# Editing a minibinder against a bacterial EVE domain

The surface this binder covers is a short helical stretch of a bacterial EVE domain-containing protein, along with the loops around it. The binder, a minibinder of 85 residues, lays its second and third helices across that patch.

The target sequence: MSYWILKSEPTTYSFDNLVKDKKATWDGIRNPQALLHIRSMKKKDLAMIYHSNEGKCIVGLAEIISEPYPDPKLKEAKFAVIDLIPKYRLKKPVTLSEIKANPKLSELKLVRQSRLSVIPVPEAMWYELLKMAGEK

The starting binder: EEETEEEEEEDEAFFERNRAGFMKQVKAQAKKGGLTAQQIVAKAMLKFFDEEYDGDDEAADKFLEKNMDKLFAMFYAMLDEVLNQ

A model of the two together, with the target as the first chain:
């Protein structure tokens, strides 16, 4: 089981949109390293949804429910997508400022690689983020 | 994004120089078990560009964007070699 952060502009697609839709295909990723991360995912992986731009915080949890597959809307197979469902909204959003201030998260790629929209989260950092969100 | 013959020769030299590093990562991921070929190749590429590539993330992104198809072909061929040994 692997853990992820997925970035989304809330004006484009928010966690509330995901909850309302009950399922989404996470598409539109063009960054090559992000696409390689998508290709390394599997069913049952967990993801935190991060609202970029105006929000700049982690707001909720989702579960990956498909293997990676080519975006059926695009010709080139390199544009991989996955399907996910919402799990729950965090009790307390975790802001980027709080993440940057936590020395246990200093190496998190959300902080280190700001252009990356699909971010691997080491297990220890995953549970630290949950603790910050009031979930444990 | 402009490409010249000199850039292609430099990229080919990079591929040849780093074949052992690519193979090292393919072997490491293949050894873990329970991974699909796609996962092995994707994880091997990510590990190489995270641990062995000299450039920063922006340089890695540009190189990957330019060379992704060739890198996939090379890594799948290397995986075939590993699985047939």
């Amino acid at each position: 089981m692997s853990y992820w952060i997925l970035k989304s502009e809330p004006t484009t697609y928010s966690f509330d949109n995901l909850v309302k839709d009950k399922k989404a295909t996470w598409d539109g990723i063009r960054n090559p390293q992000a696409l390689l991360h998508i290709r390394s995912m599997k069913k049952k992986d967990l993801a935190m949804i991060y609202h970029s731009n105006e929000g700049k915080c982690i707001v909720g949890l989702a579960e990956i429910i498909s293997e990676p597959y080519p975006d059926p809307k695009l010709k080139e197979a390199k544009f991989a997508v996955i399907d996910l469902i919402p799990k729950y909204r965090l009790k307390k959003p975790v802001t980027l400022s709080e993440i940057k201030a936590n020395p246990k998260l200093s190496e998190l790629k959300l902080v280190r690689q700001s252009r990356l929209s699909v971010i691997p989260v080491p297990e220890a950092m995953w549970y630290e983020l949950l603790k910050m969100a009031g979930e444990k | 994004e402009e490409e010249t013959e000199e850039e292609e020769e430099e990229d080919e030299a990079f591929f040849e120089r780093n074949r052992a590093g690519f193979m090292k990562q393919v072997k490491a991921q293949a050894k873990k078990g329970g991974l699909t070929a796609q996962q092995i190749v994707a994880k091997a590429m990510l590990k190489f560009f995270d641990e062995e590539y000299d450039g920063d993330d922006e340089a890695a992104d540009k190189f990957l964007e330019k060379n992704m198809d060739k890198l996939f072909a090379m890594f799948y061929a290397m995986l075939d070699e590993v699985l047939n040994q």

The target's P32 and L36 offer nonpolar surface, with N31, Q33, H37, R39 and S40 adding polar groups nearby. Nothing here has been assayed: every structure and every effect on binding is a model's prediction. Each mutant is compared with the baseline, the best design so far, and its edits are kept only if it improves on it. Edited positions always belong to the binder.

## F22→M

Should F22→M raise or lower binding? Raise it, the model predicts. Neither phenylalanine nor methionine at this helix 1 position makes steady contact with the target, so the effect is presumably indirect. Elsewhere, binder D57 gains a hydrogen bond to target Q113. M22 joins the baseline.

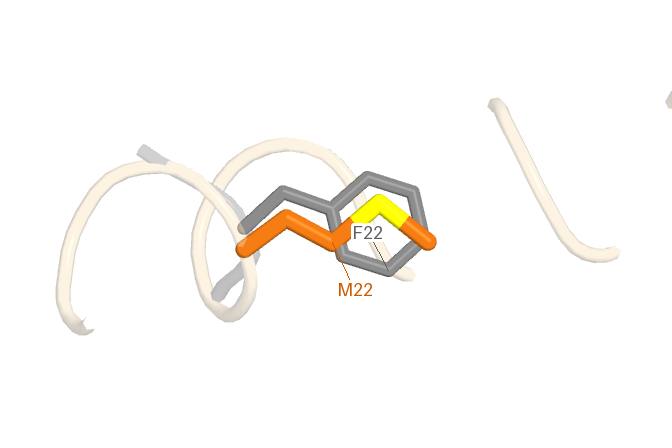
F22→M, with the old side chain gray and the new one orange; target residues, blue in these close-ups, are too distant to appear here. These views use one predicted model apiece and draw its polar contacts as dashes; the text follows the consensus of the predictions, so the two can differ.

## Q39→L/L46→Q/E65→R

Is this mutant a tighter or a looser binder? Far looser, by prediction, and the model cannot place it reliably. In the baseline, helix 2 uses Q39 to hydrogen-bond to the backbone of target S40, and L46 to cover target Q33, L36 and H37. E65, on helix 3, only grazes target P32 and K78. Losing a hydrogen bond while making a nonpolar contact polar could explain the drop, but no edit is isolated.

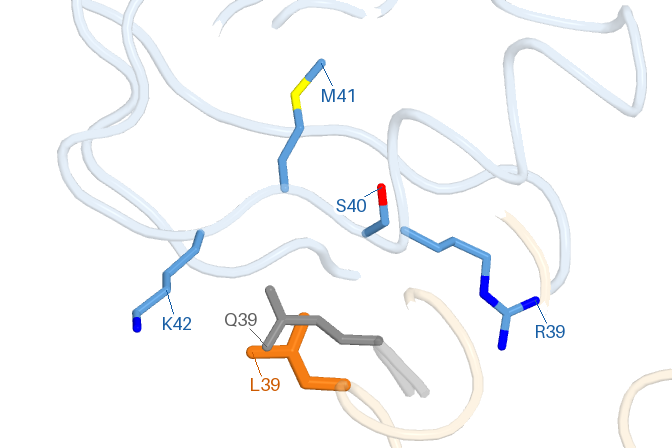
Q39→L beside target R39, S40, M41 and K42.

## L46→Y/D57→T/E65→V

Does this mutant gain or lose affinity? It is predicted to lose a great deal, with no dependable pose. Tyrosine may be too bulky for the spot L46 fills against target L36 and H37, and threonine may not preserve D57's hydrogen bond to target Q113. Valine replaces the lightly engaged E65. Any of them could contribute.

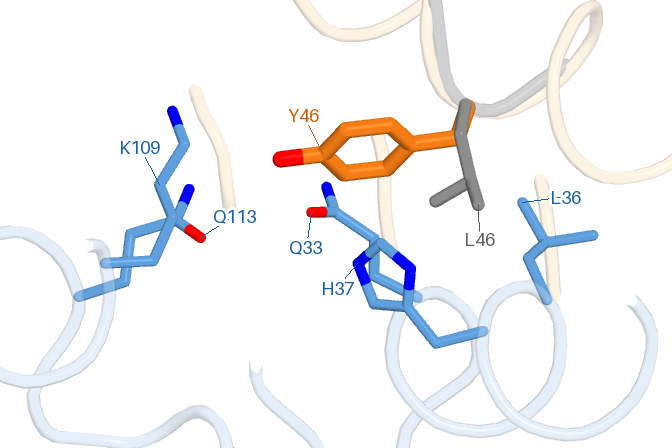
L46→Y among target Q33, L36, H37, K109 and Q113.

## Q29→F/A60→I/F72→L

Is the effect on affinity positive, negative or null? The computed effect is positive. On helix 3, I60 rests against target Q33, which the smaller alanine scarcely reached. L72 keeps the phenylalanine's contact with target R39 but gives up L36. Position 29, on helix 1, stays clear of the target.

Binder M68 also picks up target K78, while binder D50 loses its salt bridge to target K109 and binder D69 approaches the like-charged target E76. Better filling at position 60 is plausible, but the credit cannot be divided. All three edits enter the baseline.

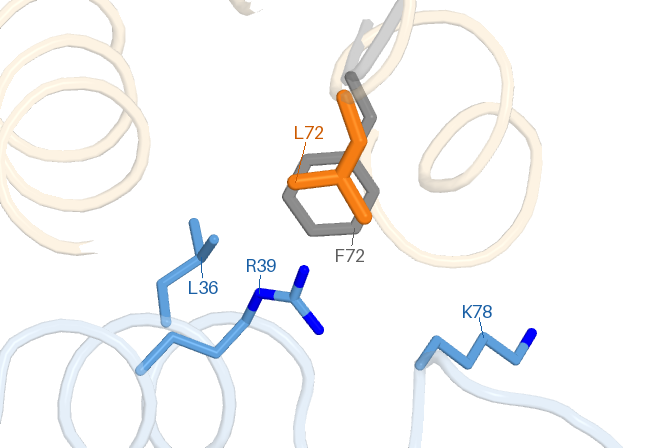
F72→L near target L36, R39 and K78.

## Q39→R/E58→P/D61→N

Would these edits be expected to raise or lower binding? Lower it, most likely. The binder's new arginine still touches target S40 and K42 but lacks glutamine's backbone hydrogen bond. N61 loses the hydrogen bonds that aspartate made to target N31 and Q33. P58 drops a faint contact with target R115 and may disturb helix 3. The missing hydrogen bonds seem a likely cost.

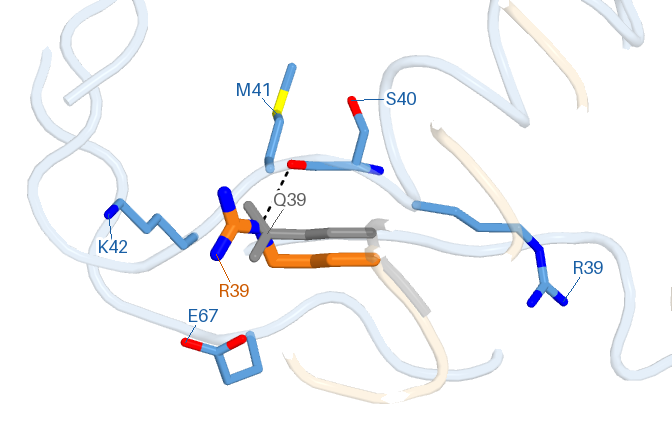
Q39→R with target R39, S40, M41, K42 and E67.

## Q38→W/K43→N/M45→I

Do these helix 2 edits make a tighter or a looser binder? Much looser, in the model. Q38 lay against target R39 and P68; tryptophan extends to Y69, P70, A77 and A80 and adds hydrogen bonds. N43 and I45 retain contact with target S40 and L36, respectively. But binder Q39 and A42 both let go of target S40, suggesting that the new contacts come at the expense of the helix's seating.

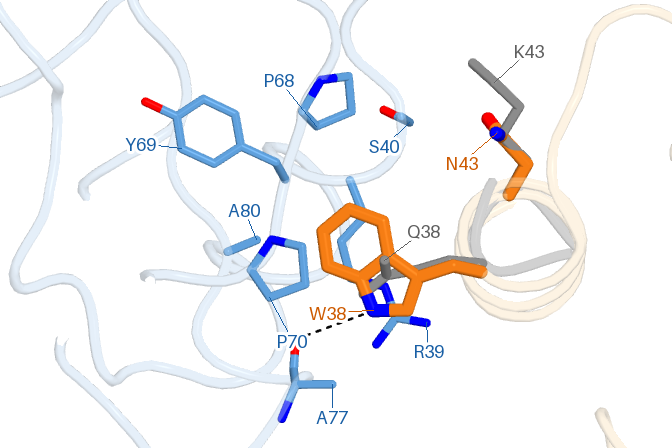
Q38→W/K43→N with target R39, S40, P68, Y69 and A77, the old binder overlaid on the new pose.

## E16→K

Does E16→K gain or lose affinity? Neither; predicted affinity is about the same. This helix 1 position has no steady target contact with either charge, so the baseline keeps E16.

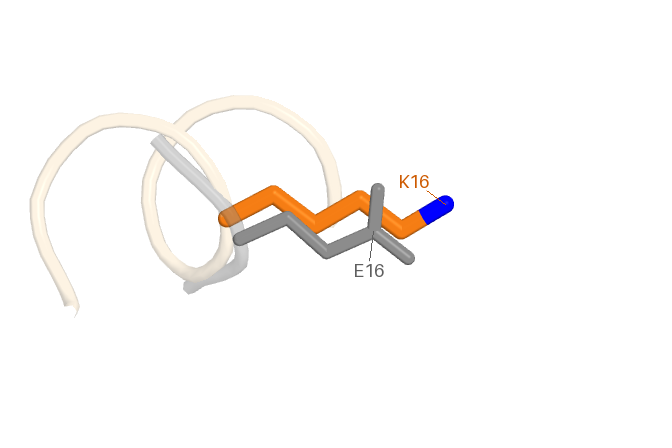
E16→K, with no target residue close enough to draw.

## E3→M

Is the effect of E3→M positive, negative or null? Essentially null, as computed. The residue sits in a loop near the binder's N-terminus, where neither side chain engages the target. E3 stays.

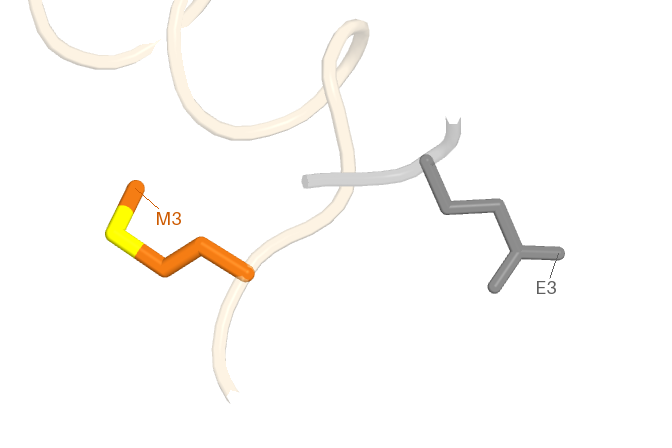
E3→M, with the old binder overlaid on the new pose and no target residue in range.

## I60→V/D61→K/E65→R

Should this helix 3 mutant raise or lower binding? The prediction is a steep fall. The shorter V60 no longer reaches target Q33. K61 still touches target P32, but forfeits the hydrogen bonds to N31 and Q33 and brings positive charge near target R115. R65 gains a backbone hydrogen bond with target K78, apparently too little to compensate, while binder A42 and L64 lose target L36.

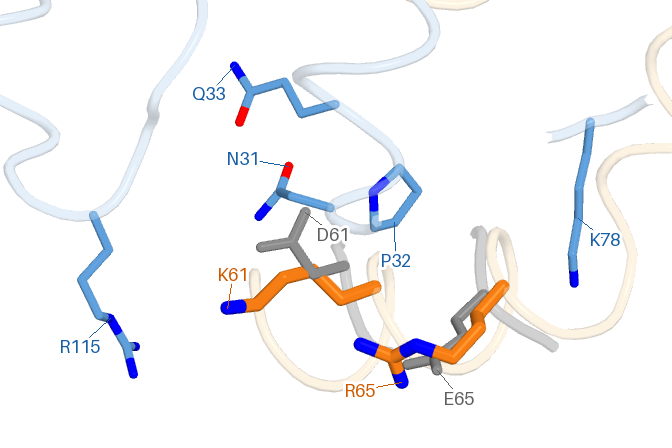
D61→K/E65→R facing target N31, P32, Q33, K78 and R115.

## K43→R/L46→I/D69→R

Is this mutant tighter or looser? It is modelled as far looser. R43 gains a hydrogen bond to the backbone of target S40, and R69 removes the like-charge pairing with target E76, both seemingly helpful. However, I46 holds target L36 and H37 without reaching Q33, and binder A42 loses target L36. Isoleucine's branching close to the backbone may fit poorly, though the edits cannot be separated.

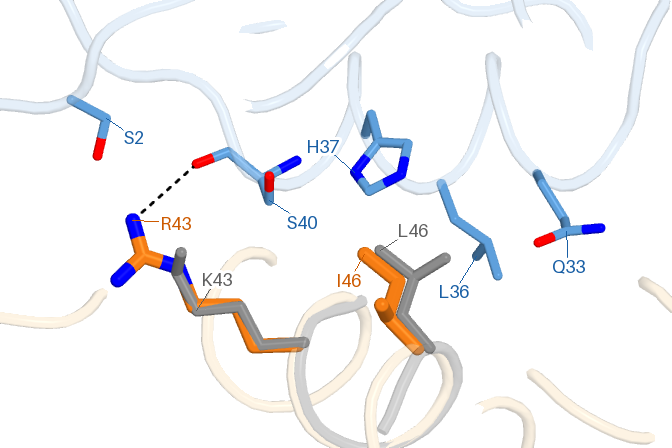
K43→R/L46→I beside target Q33, L36, H37 and S40.

## Q38→D

Does Q38→D gain or lose affinity? It is expected to lose some. An acid near target R39 sounds attractive, but aspartate is shorter than glutamine and only brushes target R39 and P68, where Q38 sat snugly. Reach seems to matter more than opposite charge.

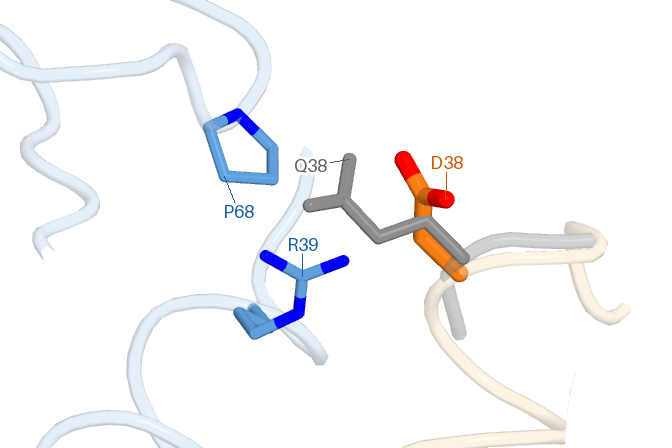
Q38→D next to target R39 and P68.

## L71→G

Is the effect of L71→G positive, negative or null? Positive, the model says. This helix 3 position makes no steady target contact before or after. Elsewhere, binder Q38 gains a hydrogen bond to target R39, D57 gains one to target Q33, and E65 settles against target P32, while L64 loses target L36. Glycine usually destabilizes a helix, but removing the leucine may let this one resettle. G71 is carried forward.

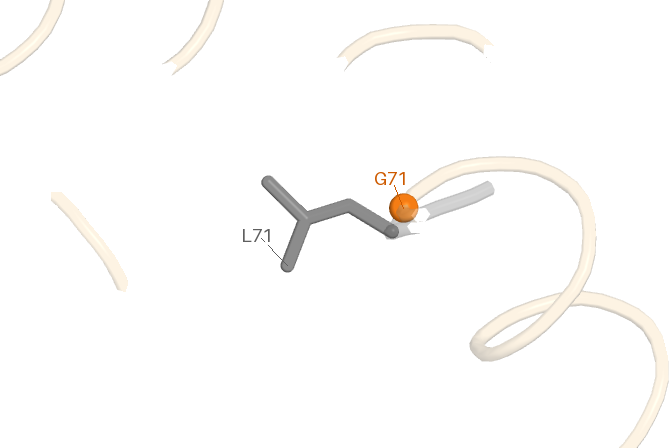
L71→G, too far from the target for any of its residues to appear.

## K43→L

Would K43→L be expected to raise or lower binding? Neither; it likely changes little. Leucine rests against target S40 as lysine did, and binder L72 adds a contact with target K78. The positive charge appears dispensable, but without an improvement the baseline keeps K43.

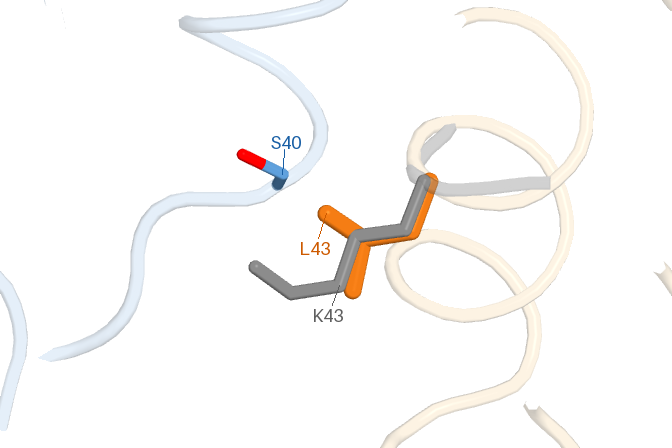
K43→L against target S40.

## Q38→M

Does Q38→M give a tighter or a looser binder? A far looser one, by prediction. Glutamine now hydrogen-bonds to target R39 and the backbone of target P68. Methionine has similar reach but no amide: it still touches R39, yet loses both bonds and the P68 contact. Binder L46 and D57 also lose their hold on target Q33, and a new salt bridge from binder D69 to target K78 is no rescue. Together with Q38→D, this suggests the position needs both length and hydrogen bonding.

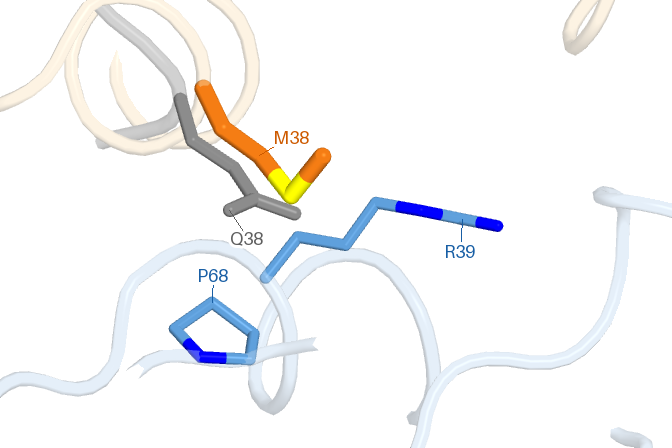
Q38→M next to target R39 and P68.

## Q38→E/L46→H/D61→M

Does this mutant gain or lose affinity? The predicted loss is large, and the pose is too uncertain to read. Glutamate lacks the amide donor that Q38 can offer the backbone of target P68. Histidine puts a polar ring where L46 met target L36, and methionine cannot reproduce D61's hydrogen bonds to target N31 and Q33. Each is a plausible cause.

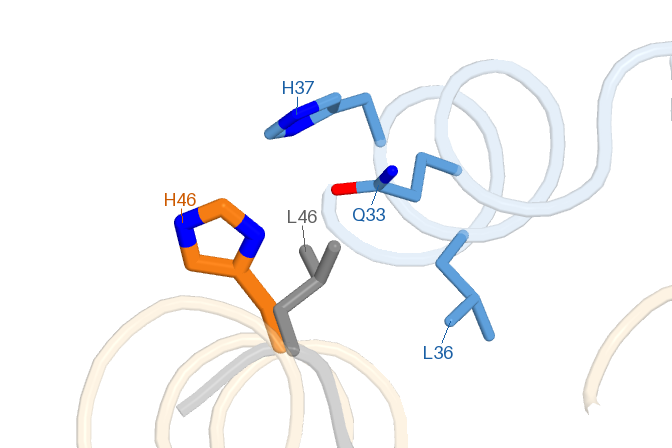
L46→H with target Q33, L36 and H37, the mutant overlaid on the earlier design's pose.

## I60→R

Is the effect of I60→R positive, negative or null? Negative, as modelled. Isoleucine sat firmly against target Q33, which the long, flexible arginine only skims. Binder D57 loses target Q33 and Q113, and binder A42 loses target L36, although E65 gains a backbone hydrogen bond with target K78. A compact hydrophobic side chain seems to support this end of the interface better.

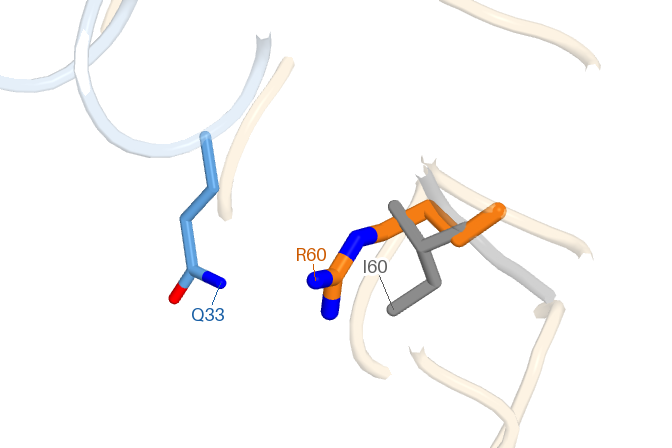
I60→R beside target Q33.

## A42→E

Should A42→E raise or lower binding? Lower it sharply, the model predicts, leaving no trustworthy pose. This helix 2 alanine nestles among target L36, R39 and S40. Glutamate could in principle pair with R39, but there is probably no room for a larger, charged group.

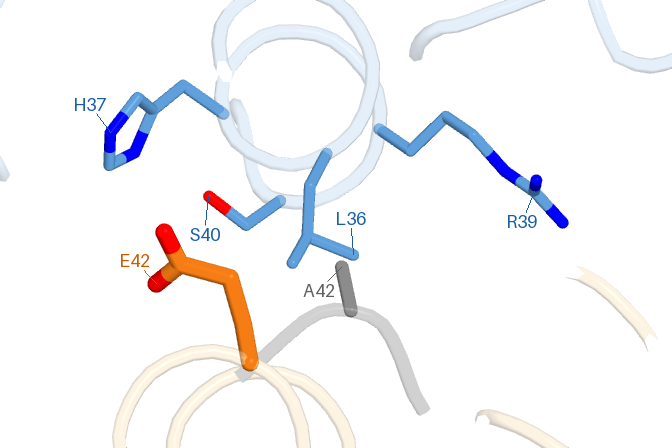
A42→E among target L36, H37, R39 and S40.

## What this target wants from a binder

The best design carries F22→M/Q29→F/A60→I/L71→G/F72→L. It is predicted to bind far better than the start, with a confidently modelled interface.

Its sequence: EEETEEEEEEDEAFFERNRAGMMKQVKAFAKKGGLTAQQIVAKAMLKFFDEEYDGDDEAIDKFLEKNMDKGLAMFYAMLDEVLNQ

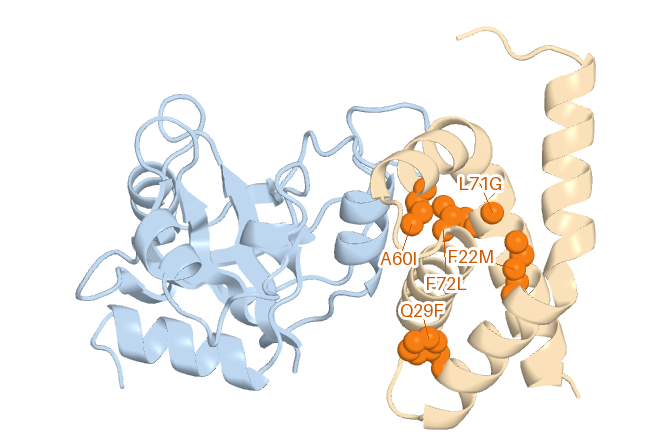
The final complex, with the target pale blue, the binder pale orange and the side chains that differ from the start as orange spheres.

On helix 2, the predictions favor a glutamine at 38, long and polar enough to bond with target R39 and P68, and a small alanine at 42. On helix 3, they favor isoleucine over arginine at 60, against target Q33. Single edits support each of these preferences, and show that position 43 accepts either lysine or leucine.

They also favor keeping binder Q39 for the backbone of target S40, L46 for target Q33, L36 and H37, and D61 for target N31 and Q33, though these were only changed alongside other edits. Binder M45 and M68 provide nonpolar cover for target L36, and D57 hydrogen-bonds to target Q33.

The predictions argue against crowding position 42, trading away the hydrogen bonds at 38, 39 and 61, and adding an acid merely because a target arginine is near. They leave room for gains away from the contact surface, as at 22 and 71, where an edit may help by changing how the interface helices sit.